Antibody Fv recognition of an InsJ-like helix-turn-helix domain

The starting design was an antibody Fv against the insertion element IS150 protein InsJ-like helix-turn-helix domain-containing protein from Coriobacteriales.

Target sequence: MPVMKGETRNSYPFETKMSAVKAHVEDGMTSAEAMKAYGIKSKSAFFRWCATYRDEGEDSLKPRKRGRPPKKRQ

Starting design: VH: QVQLVQSGAEVKKPGSSVKVSCKASGGTSNYVAYHWVRQAPGQGLEWMGIIIQIDGGTDYNQRFKGRVTITADESTSTAYMELSSLRSEDTAVYYCARAPVYSRTLDGIIWGQGTLVTVSS VL: DIVMTQTPLSLSVTPGQPASISCRSSQILEDSDGINILHWYLQKPGQSPQLLIYEASNRASGVPDRFSGSGSGTDFTLKISRVEAEDVGVYYCMQELISPYTFGQGTKLEIK

Predicted structure:
Amino acid sequence: MPVMKGETRNSYPFETKMSAVKAHVEDGMTSAEAMKAYGIKSKSAFFRWCATYRDEGEDSLKPRKRGRPPKKRQ
Amino acid sequence: QVQLVQSGAEVKKPGSSVKVSCKASGGTSNYVAYHWVRQAPGQGLEWMGIIIQIDGGTDYNQRFKGRVTITADESTSTAYMELSSLRSEDTAVYYCARAPVYSRTLDGIIWGQGTLVTVSS
Amino acid sequence: DIVMTQTPLSLSVTPGQPASISCRSSQILEDSDGINILHWYLQKPGQSPQLLIYEASNRASGVPDRFSGSGSGTDFTLKISRVEAEDVGVYYCMQELISPYTFGQGTKLEIK
Repeated sequence: MPVMKGETRNSYPFETKMSAVKAHVEDGMTSAEAMKAYGIKSKSAFFRWCATYRDEGEDSLKPRKRGRPPKKRQ
Repeated sequence: QVQLVQSGAEVKKPGSSVKVSCKASGGTSNYVAYHWVRQAPGQGLEWMGIIIQIDGGTDYNQRFKGRVTITADESTSTAYMELSSLRSEDTAVYYCARAPVYSRTLDGIIWGQGTLVTVSS
Repeated sequence: DIVMTQTPLSLSVTPGQPASISCRSSQILEDSDGINILHWYLQKPGQSPQLLIYEASNRASGVPDRFSGSGSGTDFTLKISRVEAEDVGVYYCMQELISPYTFGQGTKLEIK
């Protein structure tokens, strides 16, 4: 069944994503604790943000300009 | 190249427990998760749970609530799944799968060879 | 739990012919970044599952280009452009968006 607009997966503000990522990566919360504390429902998205933050820093979680590909990191 | 080697087949009585191991050869990264997935004879795949190696965080399929425990030993690159209070319907092949974490791709997932656990009444 | 429904459950295909497998989820599988967390696995007879397609449309390394994935939201499709004898096995879709992660029932592909 399709999800109605307003019932979709949460679109998270930059500050929420950054705070959750830092709580896990820098402050030692488990991934589950950080996701719960900040209302993050998608583990896949959360770990993608963590990878991006680790590789590219804080600004990497902001919207990108059109046509700028993300850097590929191990 | 990394491989996952699981412990050998087991025959168990109802009410007992089984602990299956899953050793990653050549695995050096803490940025992995281990999934456990089982397959009853002639049936499909059923996800049991996951452990995130770097922080020890676990999540379990509530269908197995209280009966499954997943652990990992970083020093030996080995994950474990213990299933307690075994029943005949727990007869299945149990797979581990090691997936990259903190990655933009699933393309590094590897599966163990599977471990047959037979629970005979 | 998200229910994953595959159709058909069984296919019998002449070598060289195309095959198409449908997977429908009971909930939208798009995450907050717009990525569909839907994967396709093949389990060949007597083997462990192997990843074919991740995140709806990305082929895993080493997977032949005759395999392609498409779809979004709740409707996903795996296509094999020309079936070969080595493609025999059971195909599973899987969602990894919301725990517990769930698989479709499987689609058994056989050579006719």

Numbering is sequential along each chain. All structures and effects on binding were computed, not measured, with each outcome reflecting how a structure prediction model judged the interface.

Heavy-chain I52, V101 and Y102 gathered around target F47, with Y102 also reaching H24, C50, A51 and R54 on the target's helices. Heavy-chain D55 hydrogen-bonded to the backbone of target S31. Light-chain D31 and D33 formed salt bridges with target R48, while light-chain I35 lay against that arginine and light-chain S32 against target Y12.

1. The first round combined heavy-chain Y102L and light-chain I37K. The tyrosine had hydrogen-bonded to target H24 and covered the helix from F47 to R54, and the isoleucine had touched target S44. The variant scored far below the start. No reliable pose emerged, so the cause was uncertain: leucine may have covered too little surface, or lysine may have been repelled by target R48.

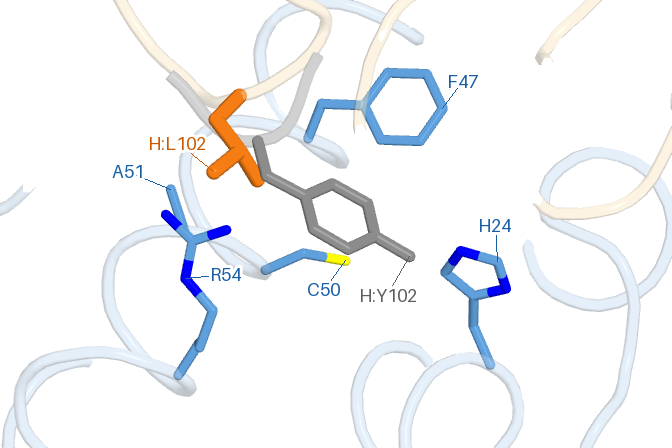
Heavy-chain Y102L with target H24, F47, C50, A51 and R54, showing the old side chain in gray, the new in orange and the target residues in blue. Each close-up shows one of several predicted models, with close polar atoms joined by dashes; some don't hold up in repeat predictions, and the text doesn't count them.

2. Heavy-chain R104G replaced an arginine that met target T52 and paired with E56, and light-chain I28S replaced an isoleucine resting on target V3. The predicted effect was neutral, and the start was retained. Neither new residue held a contact, and the pose shifted, bringing heavy-chain I50 and V101 to target K43. The lost contacts were apparently dispensable or offset by the shift.

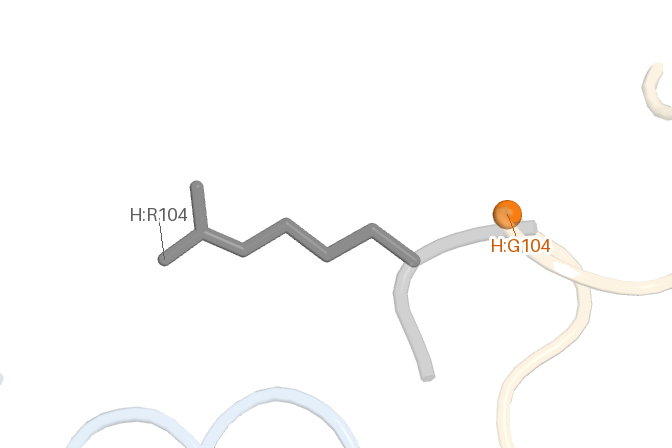
Heavy-chain R104G, with no target residue near enough to be drawn.

3. Heavy-chain Y102W came with light-chain I37H and L97T. The old residues had respectively covered the patch around target F47, touched S44, and grazed K41 and S42. This design scored far below the start and could not be placed reliably. The bulkier rings may have crowded the helical surface, though no substitution could be blamed individually.

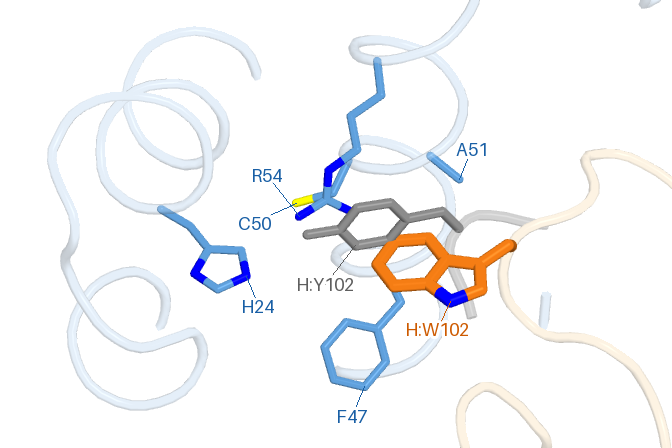
Heavy-chain Y102W beside target H24, F47, C50, A51 and R54.

4. Light-chain E30Y and Y101E changed a glutamate with no lasting partner and a tyrosine that only brushed target K43. The variant scored about level with the start and was not kept. The new tyrosine skimmed target G6 and T8, while the new glutamate remained marginal to K43, suggesting that an opposite charge offered little without close pairing.

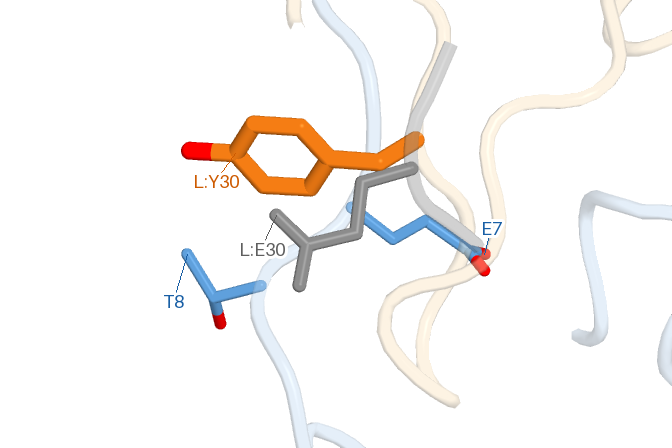
Light-chain E30Y near target E7 and T8.

5. Heavy-chain R104T was combined with light-chain I28D and D33V. The arginine had engaged target T52 and E56, the isoleucine had touched V3, and the aspartate had paired with R48 and hydrogen-bonded to W49. The predicted effect was strongly negative, with no dependable pose. Because the first two positions had tolerated other substitutions in round 2, suspicion fell on D33V: a valine side chain supplies neither charge nor a hydrogen-bond acceptor.

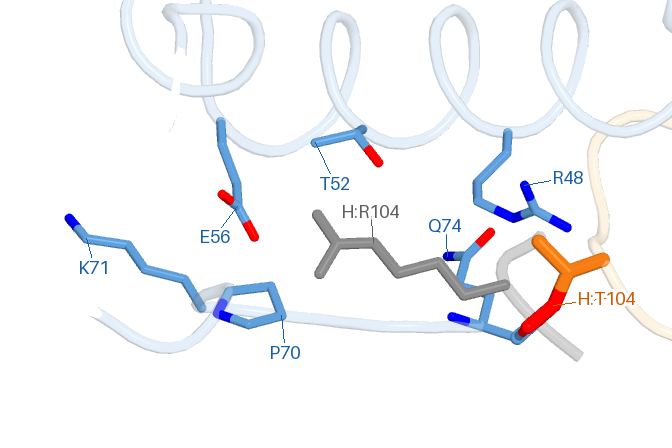
Heavy-chain R104T with target residues including R48, T52 and E56.

6. This round made heavy-chain N30T and light-chain I28S and E30L. Of the old residues, only the isoleucine had a steady partner, target V3. The score was essentially unchanged, and the start remained the best design so far. None of the replacements engaged the target, again suggesting that the V3 contact mattered little.

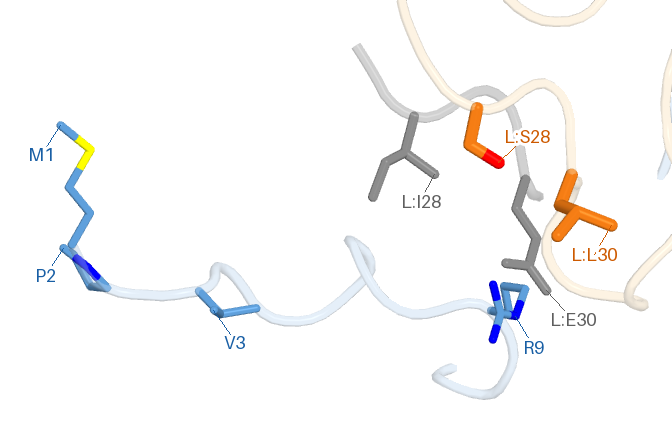
Light-chain I28S and E30L with target M1, P2, V3 and R9.

7. Heavy-chain G57S and light-chain I98L altered residues that had made no consistent contact. The variant scored above the start and became the best design so far. The serine hydrogen-bonded to target S31 and the backbone of A32, the leucine lay against target K41, and heavy-chain D59 settled against target K43. An added hydroxyl and a differently branched hydrocarbon probably each reached unused surface, though their contributions were not separated.

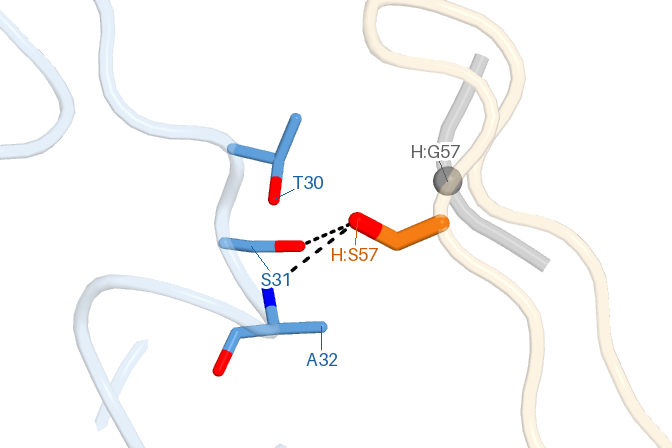
Heavy-chain G57S beside target T30, S31 and A32.

8. Heavy-chain I52M and light-chain L98D changed side chains lying against target F47 and K41, respectively. The predicted effect was negative relative to the round 7 design. Methionine still met F47, but aspartate did not pair with K41, and heavy-chain S57 lost its bond to the backbone of target A32. The lysine may have been better served by nonpolar contact with its long side chain, or the flexible methionine may have unsettled its loop.

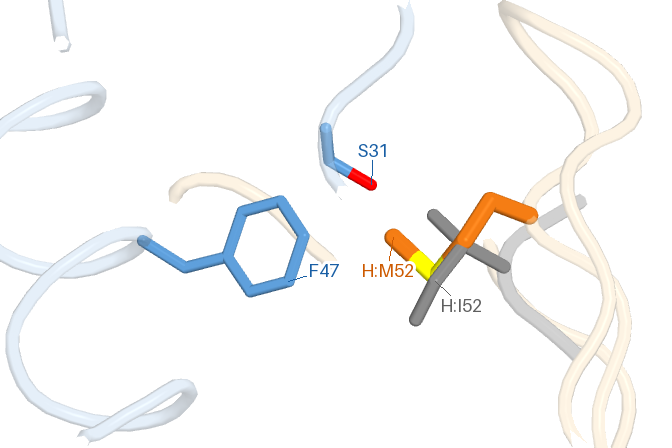
Heavy-chain I52M with target S31 and F47.

9. Next came heavy-chain Y31E, V101I and T105D. The tyrosine had grazed target R54, the valine had rested on F47, and the threonine had brushed R73. This combination scored above the round 7 design and was carried forward. Glutamate formed a salt bridge with R54, isoleucine kept the F47 contact, and aspartate found no partner. The new charge pair and larger hydrophobic side chain plausibly helped, even as heavy-chain Y102 left target H24 and heavy-chain R104 lost its bridge to target E56.

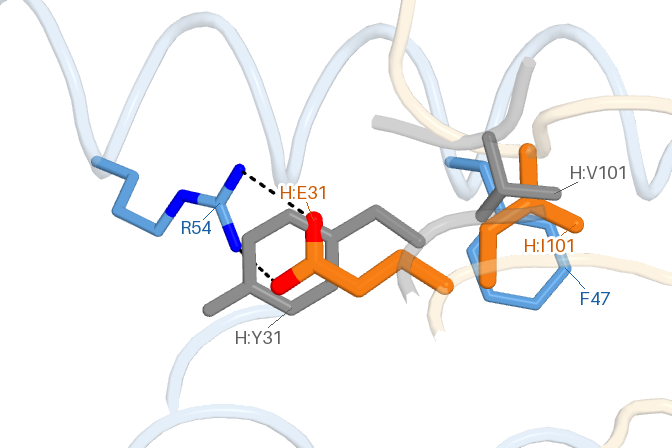
Heavy-chain Y31E and V101I with target F47 and R54.

10. Heavy-chain S57M and D59A replaced a serine now hydrogen-bonded to target T30, S31 and A32, and an aspartate salt-bridged to target K43. The result fell far below the best design so far. Methionine merely leaned on A32, and alanine made no contact. Light-chain E96 took over the pairing with K43, but this apparently could not make up for the lost polar network and the departure of light-chain L98 from target K41.

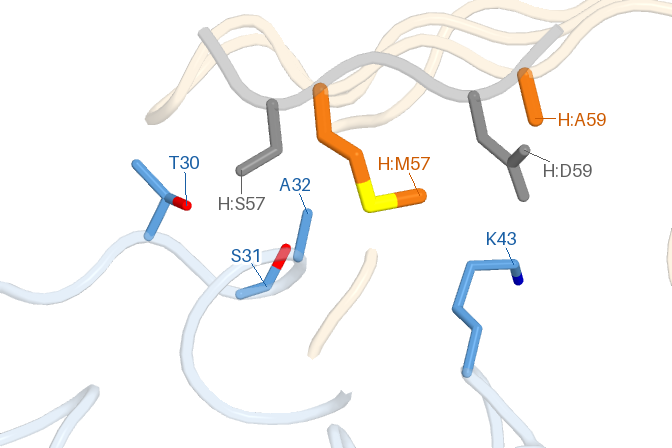
Heavy-chain S57M and D59A with target T30, S31, A32 and K43.

11. Light-chain E30Y, D31N and S32I changed an unengaged glutamate, an aspartate paired with target R48, and a serine against target Y12. The predicted effect was large and negative. Tyrosine grazed target T8, isoleucine met S11, and asparagine held no contact. Light-chain D33 also lost its bridge to R48. Since E30Y had been tolerated in round 4, the likeliest cause was the arginine's loss of its acidic partners.

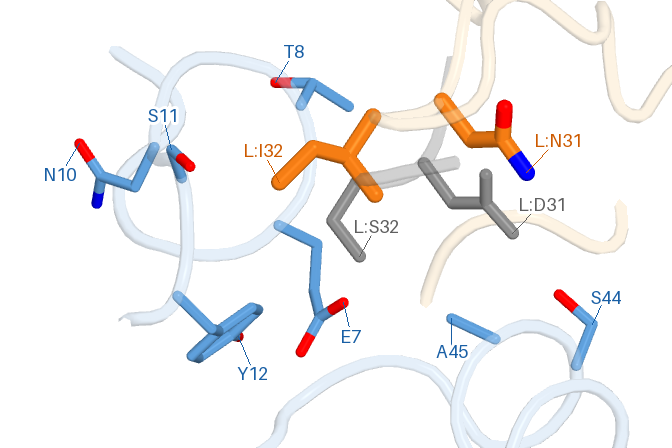
Light-chain S32I and D31N with target residues including S11, Y12 and S44.

12. Heavy-chain S57K accompanied light-chain S32Y and Y101W. The old residues had respectively bonded to target T30 through A32, touched Y12, and brushed K43. The variant scored far below the best design so far and gave no trustworthy pose. Each substitution added bulk, so crowding at the serine sites was plausible, although no contacts were available to confirm it.

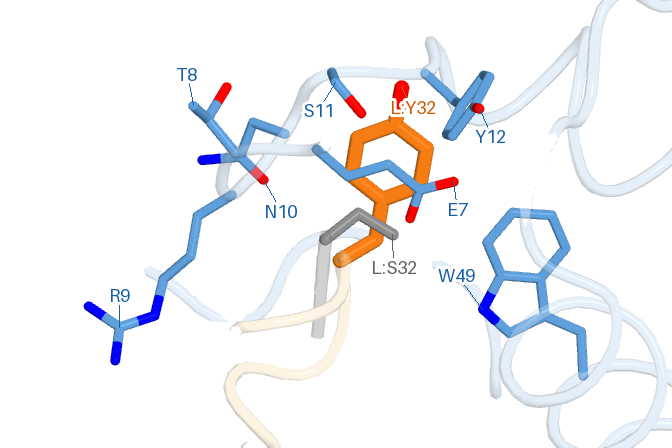
Light-chain S32Y with target E7 through Y12 and W49.

13. Heavy-chain I52Q, D55G and D59N altered the partners of target F47, of T30 and S31, and of K43, respectively. The predicted effect was sharply negative. The Fv adopted a different pose, with glutamine and asparagine bonding to the backbone of target R66 and G67, and glycine unengaged. Removing a hydrophobic contact and both carboxylates together probably left this loop too little to hold its original site.

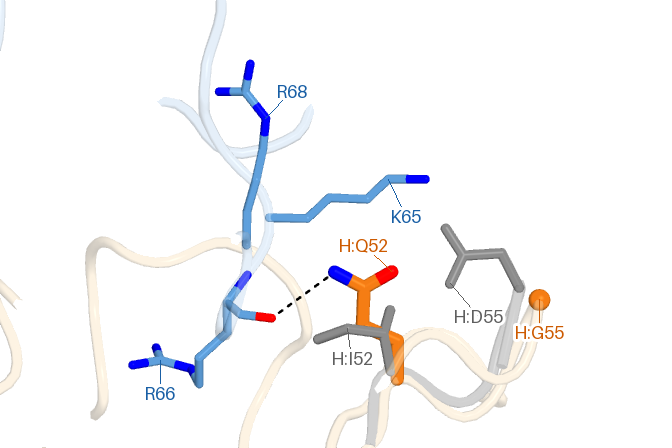
Heavy-chain I52Q and D55G with target K65, R66 and R68, the old binder laid onto the new pose.

14. Light-chain S32D, G34K and Y101K replaced the serine at target Y12, a glycine without contacts, and the tyrosine at the edge of target K43. This variant scored below the best design so far. The aspartate engaged target N10, S11, Y12 and W49 and formed a salt bridge with K17, yet neither new lysine found a partner, and heavy-chain D59 no longer lay against K43. Positive charge near a basic target may have outweighed the added contacts.

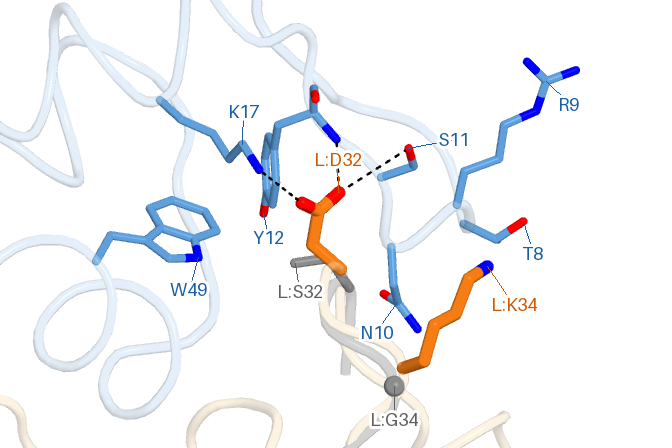
Light-chain S32D and G34K with target T8 through Y12, K17 and W49.

15. Heavy-chain I52H and light-chain I37L changed one isoleucine resting on target F47 and another now only skimming target S44 and R48. The pair scored far below the best design so far. Histidine touched F47 and hydrogen-bonded to target K43, and leucine met S44. However, heavy-chain I50 lost K43 and heavy-chain S57 lost target A32, suggesting that the polar ring made its contacts at its neighbours' expense.

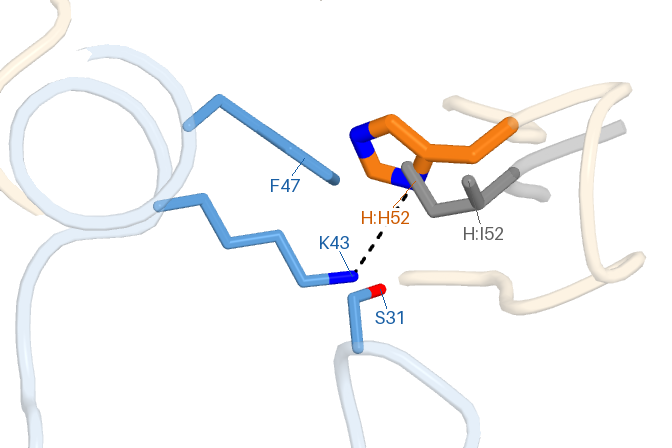
Heavy-chain I52H with target S31, K43 and F47.

16. Light-chain I28S and E30L replaced an isoleucine now grazing target K5 and G6 and a glutamate with no steady partner. The predicted effect was negligible, and the substitutions were not kept. As in round 6, neither new residue engaged the target, consistent with positions on the rim of the interface.

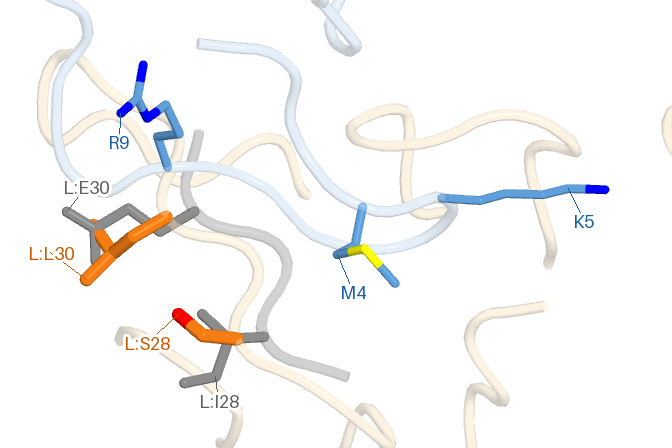
Light-chain I28S and E30L with target M4, K5 and R9.

The best design overall came from round 9 and scored far above the start, with a confidently predicted interface. It carried heavy-chain Y31E, G57S, V101I and T105D, and light-chain I98L.

Final design: VH: QVQLVQSGAEVKKPGSSVKVSCKASGGTSNEVAYHWVRQAPGQGLEWMGIIIQIDGSTDYNQRFKGRVTITADESTSTAYMELSSLRSEDTAVYYCARAPIYSRDLDGIIWGQGTLVTVSS VL: DIVMTQTPLSLSVTPGQPASISCRSSQILEDSDGINILHWYLQKPGQSPQLLIYEASNRASGVPDRFSGSGSGTDFTLKISRVEAEDVGVYYCMQELLSPYTFGQGTKLEIK

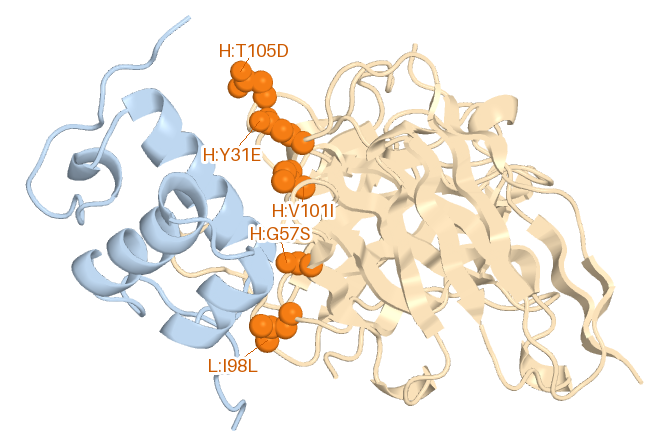
The whole final complex, with the target pale blue, the binder pale orange and the side chains that differ from the start as orange spheres.

For this target, the predictions favored a hydrophobic centre flanked by acidic side chains. Aliphatic heavy-chain I52 and I101 and aromatic Y102 surrounded target F47. Around them, carboxylates met basic residues: heavy-chain E31 at target R54, heavy-chain D59 at target K43, and light-chain D31 and D33 at target R48. The target stretch from T30 to A32 suited short hydrogen-bonding side chains, heavy-chain D55 and S57. Nonpolar contact also suited the long basic side chains, with heavy-chain I50 against target K43, and light-chain I35 and L98 against target R48 and K41.

The predictions disfavored variants that removed the acidic partners of target R48 or K43, put long side chains at heavy-chain position 57, added lysines near this basic surface, or replaced heavy-chain I52 or Y102 or light-chain I37. Because substitutions came in groups, these cautions apply most firmly to the combinations tried. Light-chain positions 28 and 30 tolerated change, whereas new contacts elsewhere tended not to pay when the established hydrogen bonds and charge pairs around the hydrophobic centre were lost.